An antibody for a charged and greasy site on a quinol monooxygenase

The site treated here sets two chemical demands side by side. Part of it is oily, built from aliphatic side chains, aromatic rings and a proline, and it rewards a binder that covers it with nonpolar surface. Around and between these residues stand lysines and glutamates, which lose their contact with water when a binder covers them and so need partners of opposite charge or good hydrogen-bonding ability. A binder must satisfy both demands at once.

The target is a putative quinol monooxygenase from Pedobacter, and the binder is an antibody Fv, a heavy chain (H:) paired with a light chain (L:). Every structure and every binding outcome described below is computed, and none has been measured in a laboratory. Residues are numbered sequentially along each chain, not by an antibody numbering scheme.

Target sequence: MTFVIVGFVNTLTFAQSVQMVRIAKLEIYPEHLAQYKKLLEEEITSSIKKEPGVLTLYAVAEKDRPNFITIFETYLDEQAYQKHLKSPHFIKYKTSTEKMVKNLELIPCLPISLGAKQKH

Starting binder, both chains: VH: EVQLVESGPALVKPTQTLTLTCSFSGFSLTTFKERVSWIRQPPGKALEWLALIRGSEDDTYITYSSSLKTRLTISKDTSKSQVVLTMTNMDPVDTATYYCARSNPLPLGYELAFDLWGRGTLVTVSS VL: QPVLTQPPSASGTPGQRVTISCSGSSSNIAFVLVSWYQQVPGTAPKLLIYGNDDRPSGVPDRFSGSKSATSASLAISGLQSEDEADYYCAAPDARRPDVAVFGGGTKLTVL

Folding the sequences together gives this model.
């Protein structure tokens, strides 16, 4: 009995090239940093838990400038991204933090390679 | 009961400064939620967004069209429920109907959609 | 600033379904929510669609919106003579969401 599963593996690799990727760079007023980080953590936790199409939300602060924050965002596709923008938890985060953000730069990205380990 | 009304001169000479006032009622610009923009439309032509203002008195946020940034100033007077647009060095190509419009993400949305418009005021720039 | 491109005109007969496109770069339009406006000649624009596909109260359900990575579309089913108007799409700049851009507008004629 012979199974031929040629080509199916190749099509799965191709599908990952359609993810939506965005970088957000934020400068937070120092007096708001602690509250901002709390609100950001709540938003990220809610998004990952509730939205299967939100794949990655990695937020980091610069060590020597902790009020400078970079968020790396990946989404399954454009529909997942658009649904995320309308989500109650994202809207709550944006409205609650607007006055805390001194500067915001949003950078639409073209993925080159999106590697991560799934460990535990 | 929620409305915006534009007022200002109907005729401006080339090189003069235009000052337009948007008087509004039924909402306030004392929080970050409400936004007022100025948008113009030359006769028979497309809509063009000019400027946006939002935020409290202490933390007012303003953005301008990149192409017109050097000619525009937007401000608000919350005690009078007004937004004011100033545009310098007027030219005949600036002849347009000028609208003020609200974008209201409250409480359910955070997006830039203009849900309330004034009736507009025509400004003619001619010698 | 990003550019939103619409056909300058569209036409249909009563009862027909008509679509109006709004094209943009995948680096902008894919990352934003699009709104649509109806402008009857001599009047101010009226919000017709927001959030790509949501209707404000009072807008009939024969108006609908859709979105892809490179375009937005407004569809009007059951076309009526009073639908004759100019139609504009608008979107924020994906890099600066408090900056808005309008499409060039589409004049819809009902034959």
């Amino acid at each position: 009995m012979t199974f031929v599963i040629v080509g199916f593996v190749n099509t799965l690799t191709f599908a990952q090239s359609v993810q939506m990727v965005r970088i957000a760079k934020l400068e937070i007023y120092p007096e708001h940093l602690a509250q901002y980080k709390k609100l950001l953590e709540e938003e990220i936790t809610s998004s990952i838990k509730k939205e299967p199409g939100v794949l990655t939300l990695y937020a980091v602060a610069e060590k020597d400038r902790p009020n400078f924050i970079t968020i790396f965002e990946t989404y399954l596709d454009e529909q997942a991204y658009q649904k995320h923008l309308k989500s109650p938890h994202f809207i709550k985060y944006k409205t609650s933090t607007e006055k805390m953000v001194k500067n915001l730069e949003l950078i639409p990205c073209l993925p080159i390679s999106l590697g991560a380990k799934q460990k535990h | 009961e929620v409305q915006l009304v534009e007022s200002g001169p109907a005729l401006v000479k080339p090189t003069q400064t235009l000052t337009l006032t948007c008087s509004f009622s039924g909402f306030s610009l004392t929080t970050f939620k409400e936004r007022v923009s100025w948008i113009r439309q030359p006769p028979g032509k497309a809509l063009e967004w000019l400027a946006l203002i939002r935020g409290s008195e202490d933390d007012t946020y303003i953005t301008y069209s990149s192409s017109l940034k050097t000619r525009l100033t937007i401000s608000k007077d919350t005690s009078k429920s007004q937004v004011v647009l100033t545009m310098t060095n007027m030219d005949p190509v600036d002849t347009a109907t000028y609208y003020c419009a609200r974008s209201n993400p409250l409480p359910l949305g955070y997006e830039l959609a203009f849900d309330l418009w004034g009736r507009g005021t025509l400004v003619t720039v001619s010698s | 600033q990003p550019v939103l491109t619409q056909p300058p005109s569209a036409s249909g007969t009563p009862g027909q379904r008509v679509t109006i496109s709004c094209s943009g770069s995948s680096s902008n339009i894919a990352f934003v929510l699009v709104s649509w406006y109806q402008q009857v000649p001599g009047t101010a624009p009226k919000l017709l669609i927001y959030g790509n596909d949501d209707r404000p109260s009072g807008v009939p359900d024969r108006f609908s919106g859709s979105k892809s990575a490179t375009s937005a579309s407004l569809a009007i089913s059951g076309l009526q003579s009073e639908d004759e108007a100019d139609y504009y799409c608008a979107a924020p700049d994906a890099r600066r969401p408090d900056v808005a851009v309008f499409g060039g507008g589409t004049k819809l004629t009902v034959l």

In the starting model, H:Arg35 and H:Arg54 form salt bridges with target Glu98, while L:Asp53 and L:Asp54 do the same with target Lys86. L:Lys67 pairs with target Glu78. The main nonpolar contact comes from L:Phe31, in the first light-chain loop (CDR-L1), which lies against target Met20, Val21, Arg22, Tyr81 and Pro108. This design is the first baseline.

The first design combines H:Tyr110→Asn in CDR-H3 with L:Asn52→Tyr and L:Asp54→Leu in CDR-L2. In the baseline, H:Tyr110 rests on target Lys94, L:Asn52 hydrogen-bonds to target Gln82, and L:Asp54 forms a salt bridge with target Lys86. The interface with the target after these three substitutions is predicted to be much less stable, and the baseline stands. The model does not place the new side chains reliably, so their contacts cannot be read. One plausible factor is that leucine has no charge to offer Lys86, but the three effects cannot be separated.

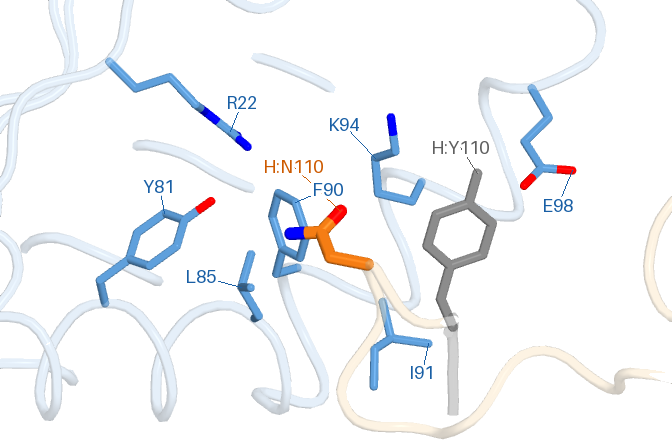
H:Tyr110→Asn near target Phe90, Ile91 and Lys94, with the old side chain in gray, the new one in orange and the target's residues in blue, as in all the close-ups. These views use one predicted model apiece and draw its polar contacts as dashes; the discussion ignores those that don't recur across predictions.

The second design carries H:Arg54→Lys in CDR-H2, H:Tyr110→Ser in CDR-H3 and L:Ala94→Pro in CDR-L3. H:Arg54 holds target Glu98 by a salt bridge, H:Tyr110 covers target Lys94, and L:Ala94 only grazes target Leu106 and Pro108. With these substitutions, the predicted hold of the binder on the target loosens, and the baseline is kept. H:Lys54 retains the salt bridge to Glu98, as its positive charge allows, and L:Pro94 gains contact with Pro108. H:Ser110 finds no lasting partner. The missing tyrosine ring is the visible loss, though the trial does not isolate it.

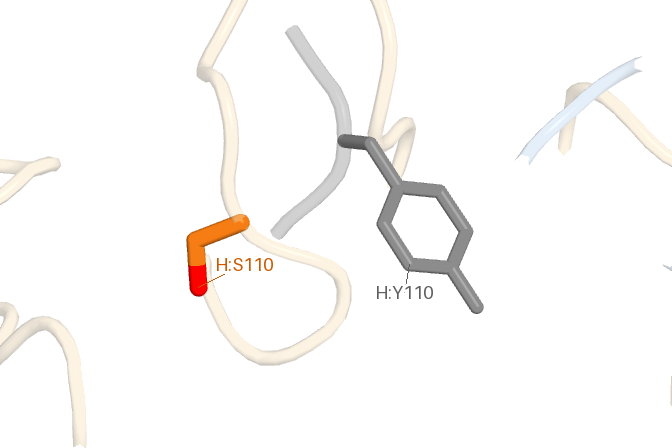
H:Tyr110→Ser, with the old binder laid onto the new pose and no target residue close enough to be drawn.

The third design makes one substitution, L:Phe31→Val. The phenylalanine covers target Met20, Val21, Arg22, Tyr81 and Pro108, and its backbone hydrogen-bonds to Tyr81. The predicted effect of L:Phe31→Val on binding, judged against the running best, is a reduction, so the baseline does not change. The backbone bond survives, but the valine touches only target Leu106 and Pro108. Neighboring L:Ala30 also loses its contact with Met20 and its backbone bond to Gln82. New contacts by H:Tyr61, L:Ala94 and L:Arg95 do not appear to compensate. The likely reason is size: valine is too small to cover what the ring covered.

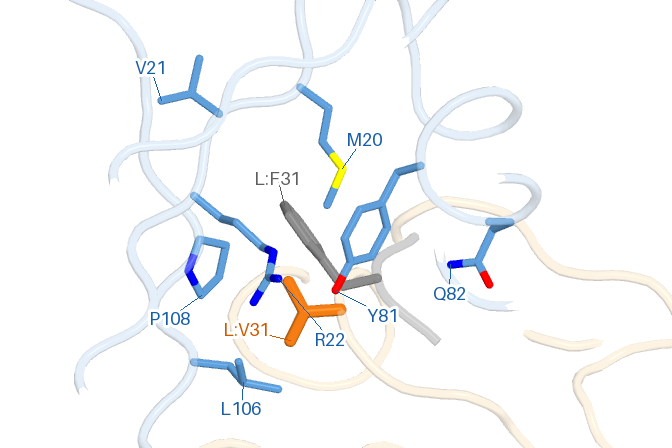
L:Phe31→Val near target Met20, Val21, Arg22, Tyr81, Leu106 and Pro108.

The fourth design pairs H:Tyr110→Lys with L:Phe31→Ile. The baseline contacts are those already described: the tyrosine on target Lys94, and the phenylalanine across the patch from Met20 to Pro108. The interface with the target after both substitutions is plausibly far less stable, according to the model, and the baseline remains. Neither new side chain has a dependable position. A lysine introduced near target Lys94 would bring like charges together, and isoleucine lacks an aromatic ring; either could contribute.

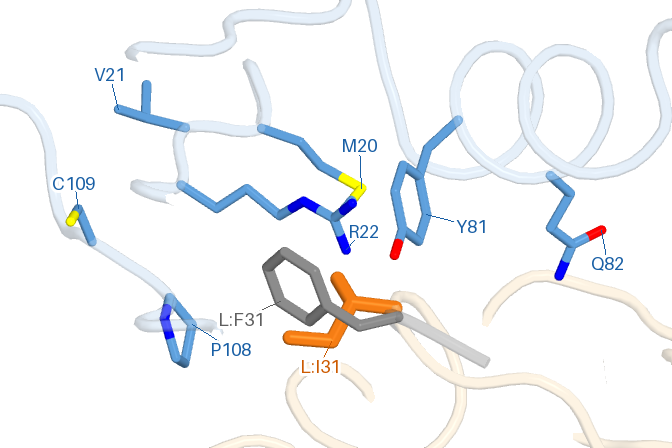
L:Phe31→Ile near target Met20, Val21, Arg22, Tyr81 and Pro108.

The fifth design combines H:Gly109→Val in CDR-H3 with L:Phe31→Trp. The glycine has no steady contact with the target, whereas the phenylalanine holds its familiar patch. With these two substitutions, the hold of the binder on the target is predicted to tighten, and this design becomes the new baseline. H:Val109 now rests on target Phe90 and Lys94. L:Trp31 keeps every contact of the phenylalanine, including the backbone bond to Tyr81, and adds Tyr75. Both changes add nonpolar surface where the target offers some, which probably helps, but the credit is shared.

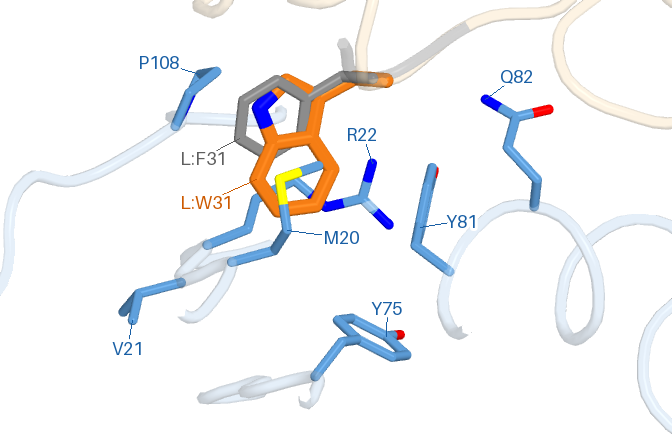
L:Phe31→Trp near target Met20, Val21, Arg22, Tyr75, Tyr81 and Pro108.

The sixth design carries H:Leu106→Val in CDR-H3 and L:Pro97→Phe in CDR-L3. H:Leu106 touches target Thr95, and L:Pro97 touches target Leu106. The predicted effect of the pair on binding, judged against the running best, is neutral, and the baseline is retained. Neither new side chain keeps a steady contact, but H:Leu108 now reaches target Lys86 and H:Tyr110 hydrogen-bonds to target Lys94. These gains may offset the losses.

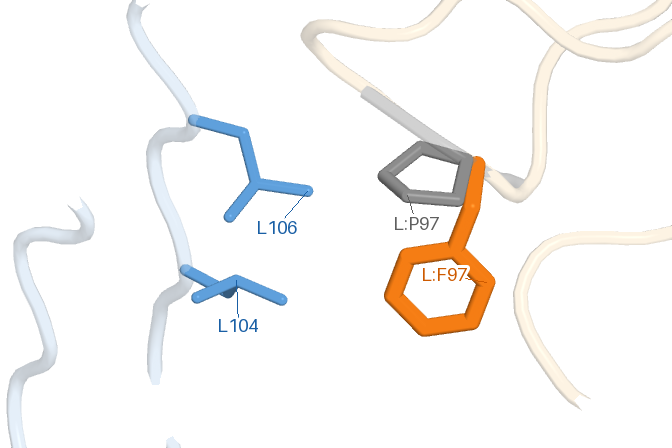
L:Pro97→Phe near target Leu104 and Leu106.

The seventh design tests L:Ala30→Gly in CDR-L1. The alanine touches target Met20, and its backbone hydrogen-bonds to target Gln82. The interface with the target after L:Ala30→Gly is, by prediction, about as stable as before, and the baseline stays. The glycine keeps the backbone bond but has no side chain to set against Met20, and a backbone pairing between L:Arg95 and target Leu106 disappears. A methyl group is small, so its removal plausibly costs little.

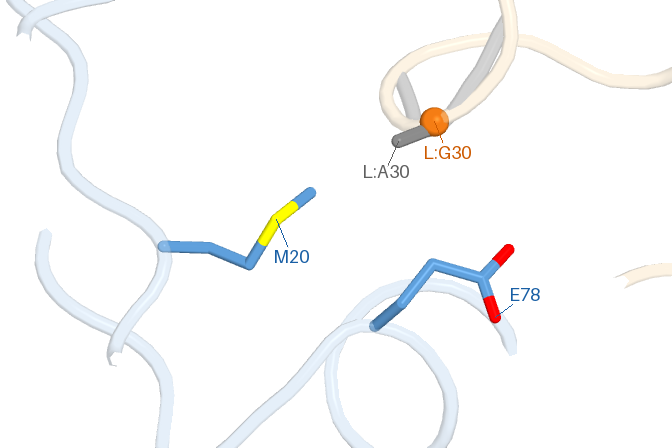
L:Ala30→Gly near target Met20 and Glu78.

The eighth design tests H:Phe32→Ser in CDR-H1, where the phenylalanine lies against target Lys99. With H:Phe32→Ser, the predicted hold of the binder on the target is essentially unchanged, and the baseline is not replaced. The serine comes only marginally close to target Glu98 and Lys99, while H:Pro107 gains contact with target Ile91. The ring's contact with a charged lysine seems to be worth little here, or else the new contact makes up for it.

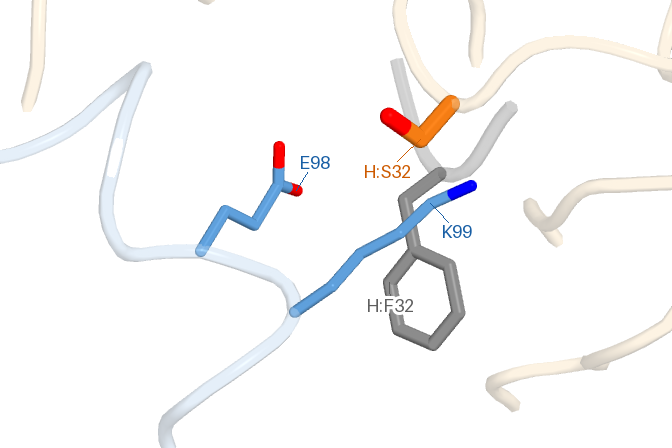
H:Phe32→Ser near target Glu98 and Lys99.

The ninth design changes the next residue, H:Lys33→His. The lysine makes no steady contact with the target. The predicted effect of H:Lys33→His on binding, judged against the running best, is an improvement, and the design is adopted as the baseline. The histidine packs against target Thr95 and hydrogen-bonds to target Glu98, although the backbone pairing of L:Arg95 with target Leu106 is lost. Histidine is both aromatic and polar, which plausibly suits a threonine beside a glutamate.

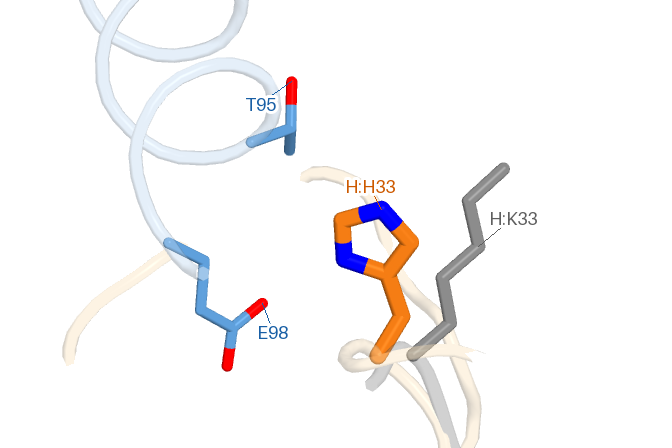
H:Lys33→His near target Thr95 and Glu98.

The tenth design combines L:Trp31→Val with L:Arg95→Phe in CDR-L3. The tryptophan covers target Met20, Val21, Arg22, Tyr75, Tyr81 and Pro108; the arginine has only marginal contact with target Leu104, Glu105, Leu106 and Pro108. The interface with the target after these substitutions is predicted to be much less stable, and the baseline holds. L:Val31 keeps its backbone bond to Tyr81 but touches only Arg22 and Pro108, while L:Phe95 lies against Glu105. H:Phe32 loses Glu98, and L:Ala30 loses both Met20 and Gln82. The shrunken nonpolar contact at position 31 is a probable contributor, though not an isolated one.

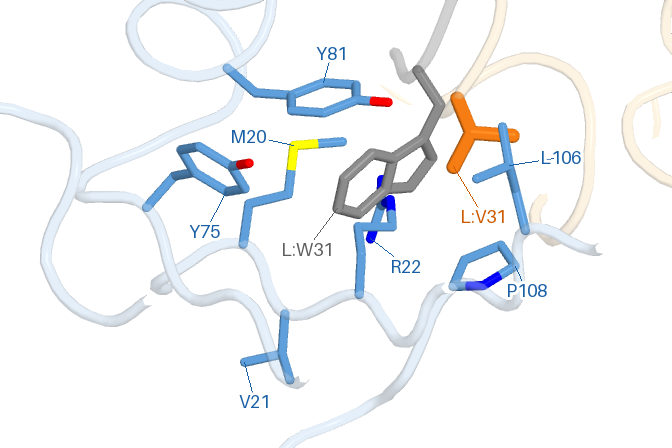
L:Trp31→Val near target Met20, Val21, Arg22, Tyr75, Tyr81 and Pro108.

The eleventh design carries H:Phe32→Arg, H:Asp59→Ile in CDR-H2 and L:Val32→Gln in CDR-L1. In the current baseline H:Phe32 touches target Glu98 and Lys99, H:Asp59 is only marginally near target Tyr29, and the backbone of L:Val32 hydrogen-bonds to target Gln82. With these substitutions, the hold of the binder on the target is expected to loosen, and the baseline is kept. H:Arg32 has no steady contact, H:Ile59 packs against Tyr29, and L:Gln32 keeps the backbone bond. H:Tyr61 and H:Val109 gain contacts, but L:Trp31 loses its backbone bond to Tyr81. Arginine may be poorly suited to a place near Lys99, since both are positive; the trial cannot confirm it.

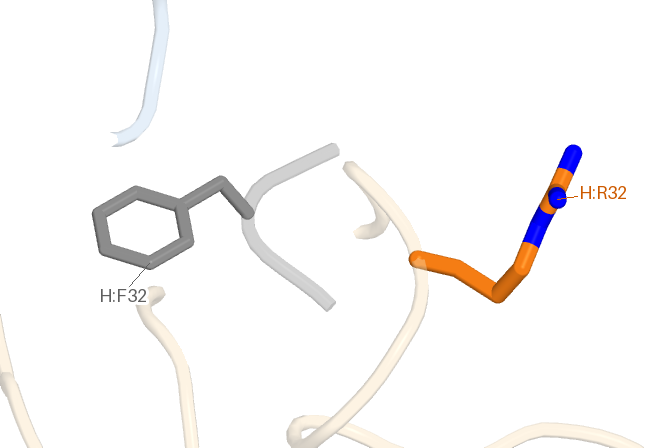
H:Phe32→Arg, with the old binder laid onto the new pose and no target residue close enough to be drawn.

The twelfth design joins H:Phe32→Ser, H:Asp58→Lys in CDR-H2 and L:Leu33→Gln in CDR-L1. The phenylalanine touches target Glu98 and Lys99, H:Asp58 has no steady contact, and L:Leu33 packs against target Leu85. The predicted effect of the three on binding, judged against the running best, is an improvement, and the design becomes the baseline. H:Ser32 is barely within reach of Lys99, H:Lys58 still has no partner, and L:Gln33 keeps its contact with Leu85. Elsewhere, H:His33 now also packs against Glu98 and H:Tyr61 hydrogen-bonds to Tyr29, while L:Ala30 loses its backbone bond to Gln82. The direct contacts of the new residues do not explain the gain, and no single substitution can claim it.

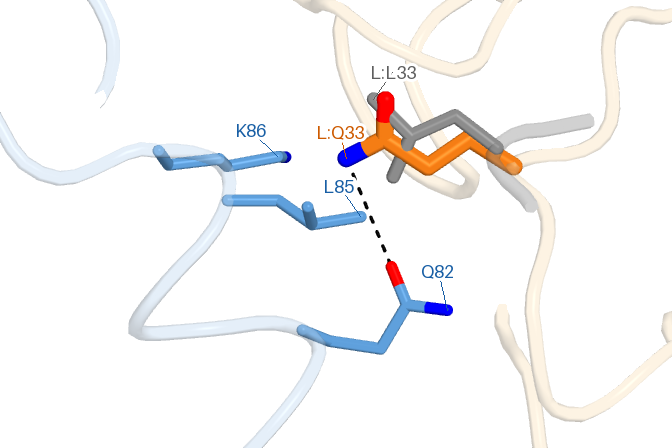
L:Leu33→Gln near target Gln82, Leu85 and Lys86.

The thirteenth design tests H:Leu106→Gln in CDR-H3, where the leucine packs against target Thr95. The interface with the target after H:Leu106→Gln is predicted to be about as stable as before, and the baseline stays. The glutamine has only slight contact with Thr95. L:Ala30 regains its backbone bond to Gln82, while H:Asp59 loses a hydrogen bond to Tyr29. The leucine's contact is evidently a modest one in the model, or its loss is balanced by these shifts.

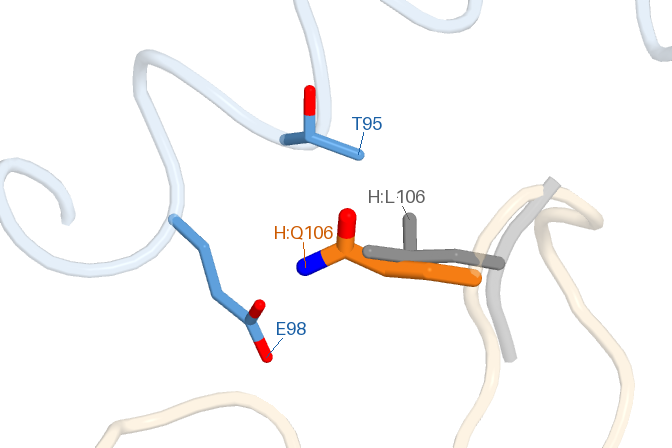
H:Leu106→Gln near target Thr95 and Glu98.

The fourteenth design combines L:Ala94→Ser with L:Arg95→Ile, both in CDR-L3. The alanine is marginally close to target Leu106 and Pro108, and the arginine packs against Pro108. With these substitutions, the predicted hold of the binder on the target loosens greatly, and the baseline remains. L:Ser94 sits much as the alanine did. L:Ile95 gives up Pro108 for a backbone pairing with Leu106, L:Ala30 regains its bond to Gln82, and H:Tyr61 loses its bond to Tyr29. These modest changes do not account for so large a drop.

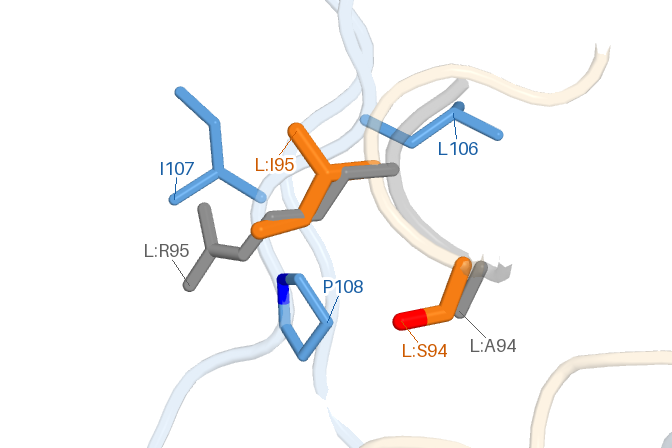
L:Ala94→Ser and L:Arg95→Ile near target Leu106, Ile107 and Pro108.

The fifteenth design carries H:Pro107→Trp and H:Val109→Phe in CDR-H3, with L:Arg95→Tyr in CDR-L3. The proline touches target Ile91, the valine touches target Phe90 and Lys94, and the arginine touches target Pro108. The predicted effect of the three on binding, judged against the running best, is a reduction, and the baseline is not replaced. H:Trp107 keeps Ile91 and adds Lys94, and L:Tyr95 keeps Pro108, but H:Phe109 leaves Phe90 and Lys94 for Leu104. The larger ring may not fit where valine did, though the other two changes could also matter.

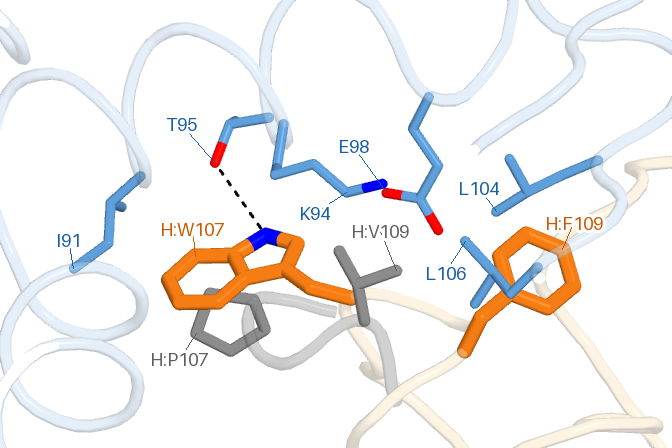
H:Pro107→Trp and H:Val109→Phe near target Ile91, Lys94, Thr95 and Leu104, with the old binder laid onto the new pose.

The best design overall is therefore the one reached with the twelfth. It differs from the start by H:Phe32→Ser, H:Lys33→His, H:Asp58→Lys, H:Gly109→Val, L:Phe31→Trp and L:Leu33→Gln, and it is predicted to bind far better than the starting design, with a confidently modelled interface.

Final binder, both chains: VH: EVQLVESGPALVKPTQTLTLTCSFSGFSLTTSHERVSWIRQPPGKALEWLALIRGSEKDTYITYSSSLKTRLTISKDTSKSQVVLTMTNMDPVDTATYYCARSNPLPLVYELAFDLWGRGTLVTVSS VL: QPVLTQPPSASGTPGQRVTISCSGSSSNIAWVQVSWYQQVPGTAPKLLIYGNDDRPSGVPDRFSGSKSATSASLAISGLQSEDEADYYCAAPDARRPDVAVFGGGTKLTVL

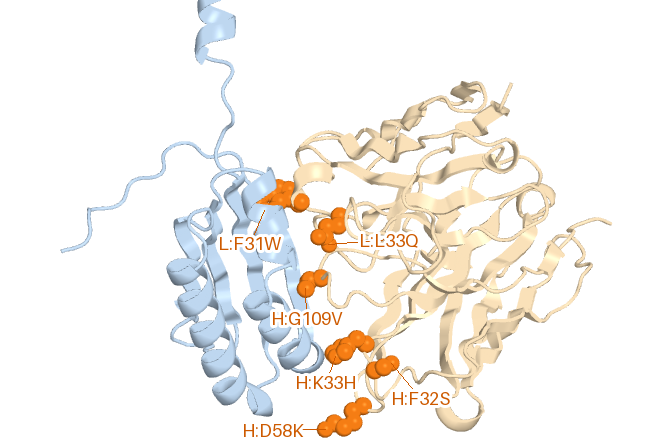
The whole final complex, with the target in pale blue, the binder in pale orange and the substituted side chains as orange spheres.

Taken together, the predictions favor a large aromatic side chain at L:31, set against target Met20, Val21, Arg22, Tyr75, Tyr81 and Pro108. Valine alone weakens the starting design, and both other designs with a small aliphatic residue there also fare badly; tryptophan appears in a better one, alongside H:Val109. At H:33 they favor histidine, which meets Thr95 and Glu98 and is the one improvement traced to a single substitution. At H:109 a compact nonpolar residue facing Phe90 and Lys94 looks suitable, while phenylalanine appears only in a weaker combination.

The charged residues of the target call for opposite charges: H:Arg35 and H:Arg54 for Glu98, L:Asp53 and L:Asp54 for Lys86, and L:Lys67 for Glu78. Of these, only H:54 and L:54 are varied, always in company, so their individual worth remains open. It is prudent to keep a tyrosine at H:110 and the arginine at L:95, since every design that replaces either one scores lower in prediction, again never in isolation. By contrast, H:32 tolerates serine, H:106 tolerates glutamine and L:30 tolerates glycine, which makes them freer positions. What the predictions advise against is trimming the aromatic side chain at L:31; adding positive charge near Lys94 or Lys99 is a more tentative warning.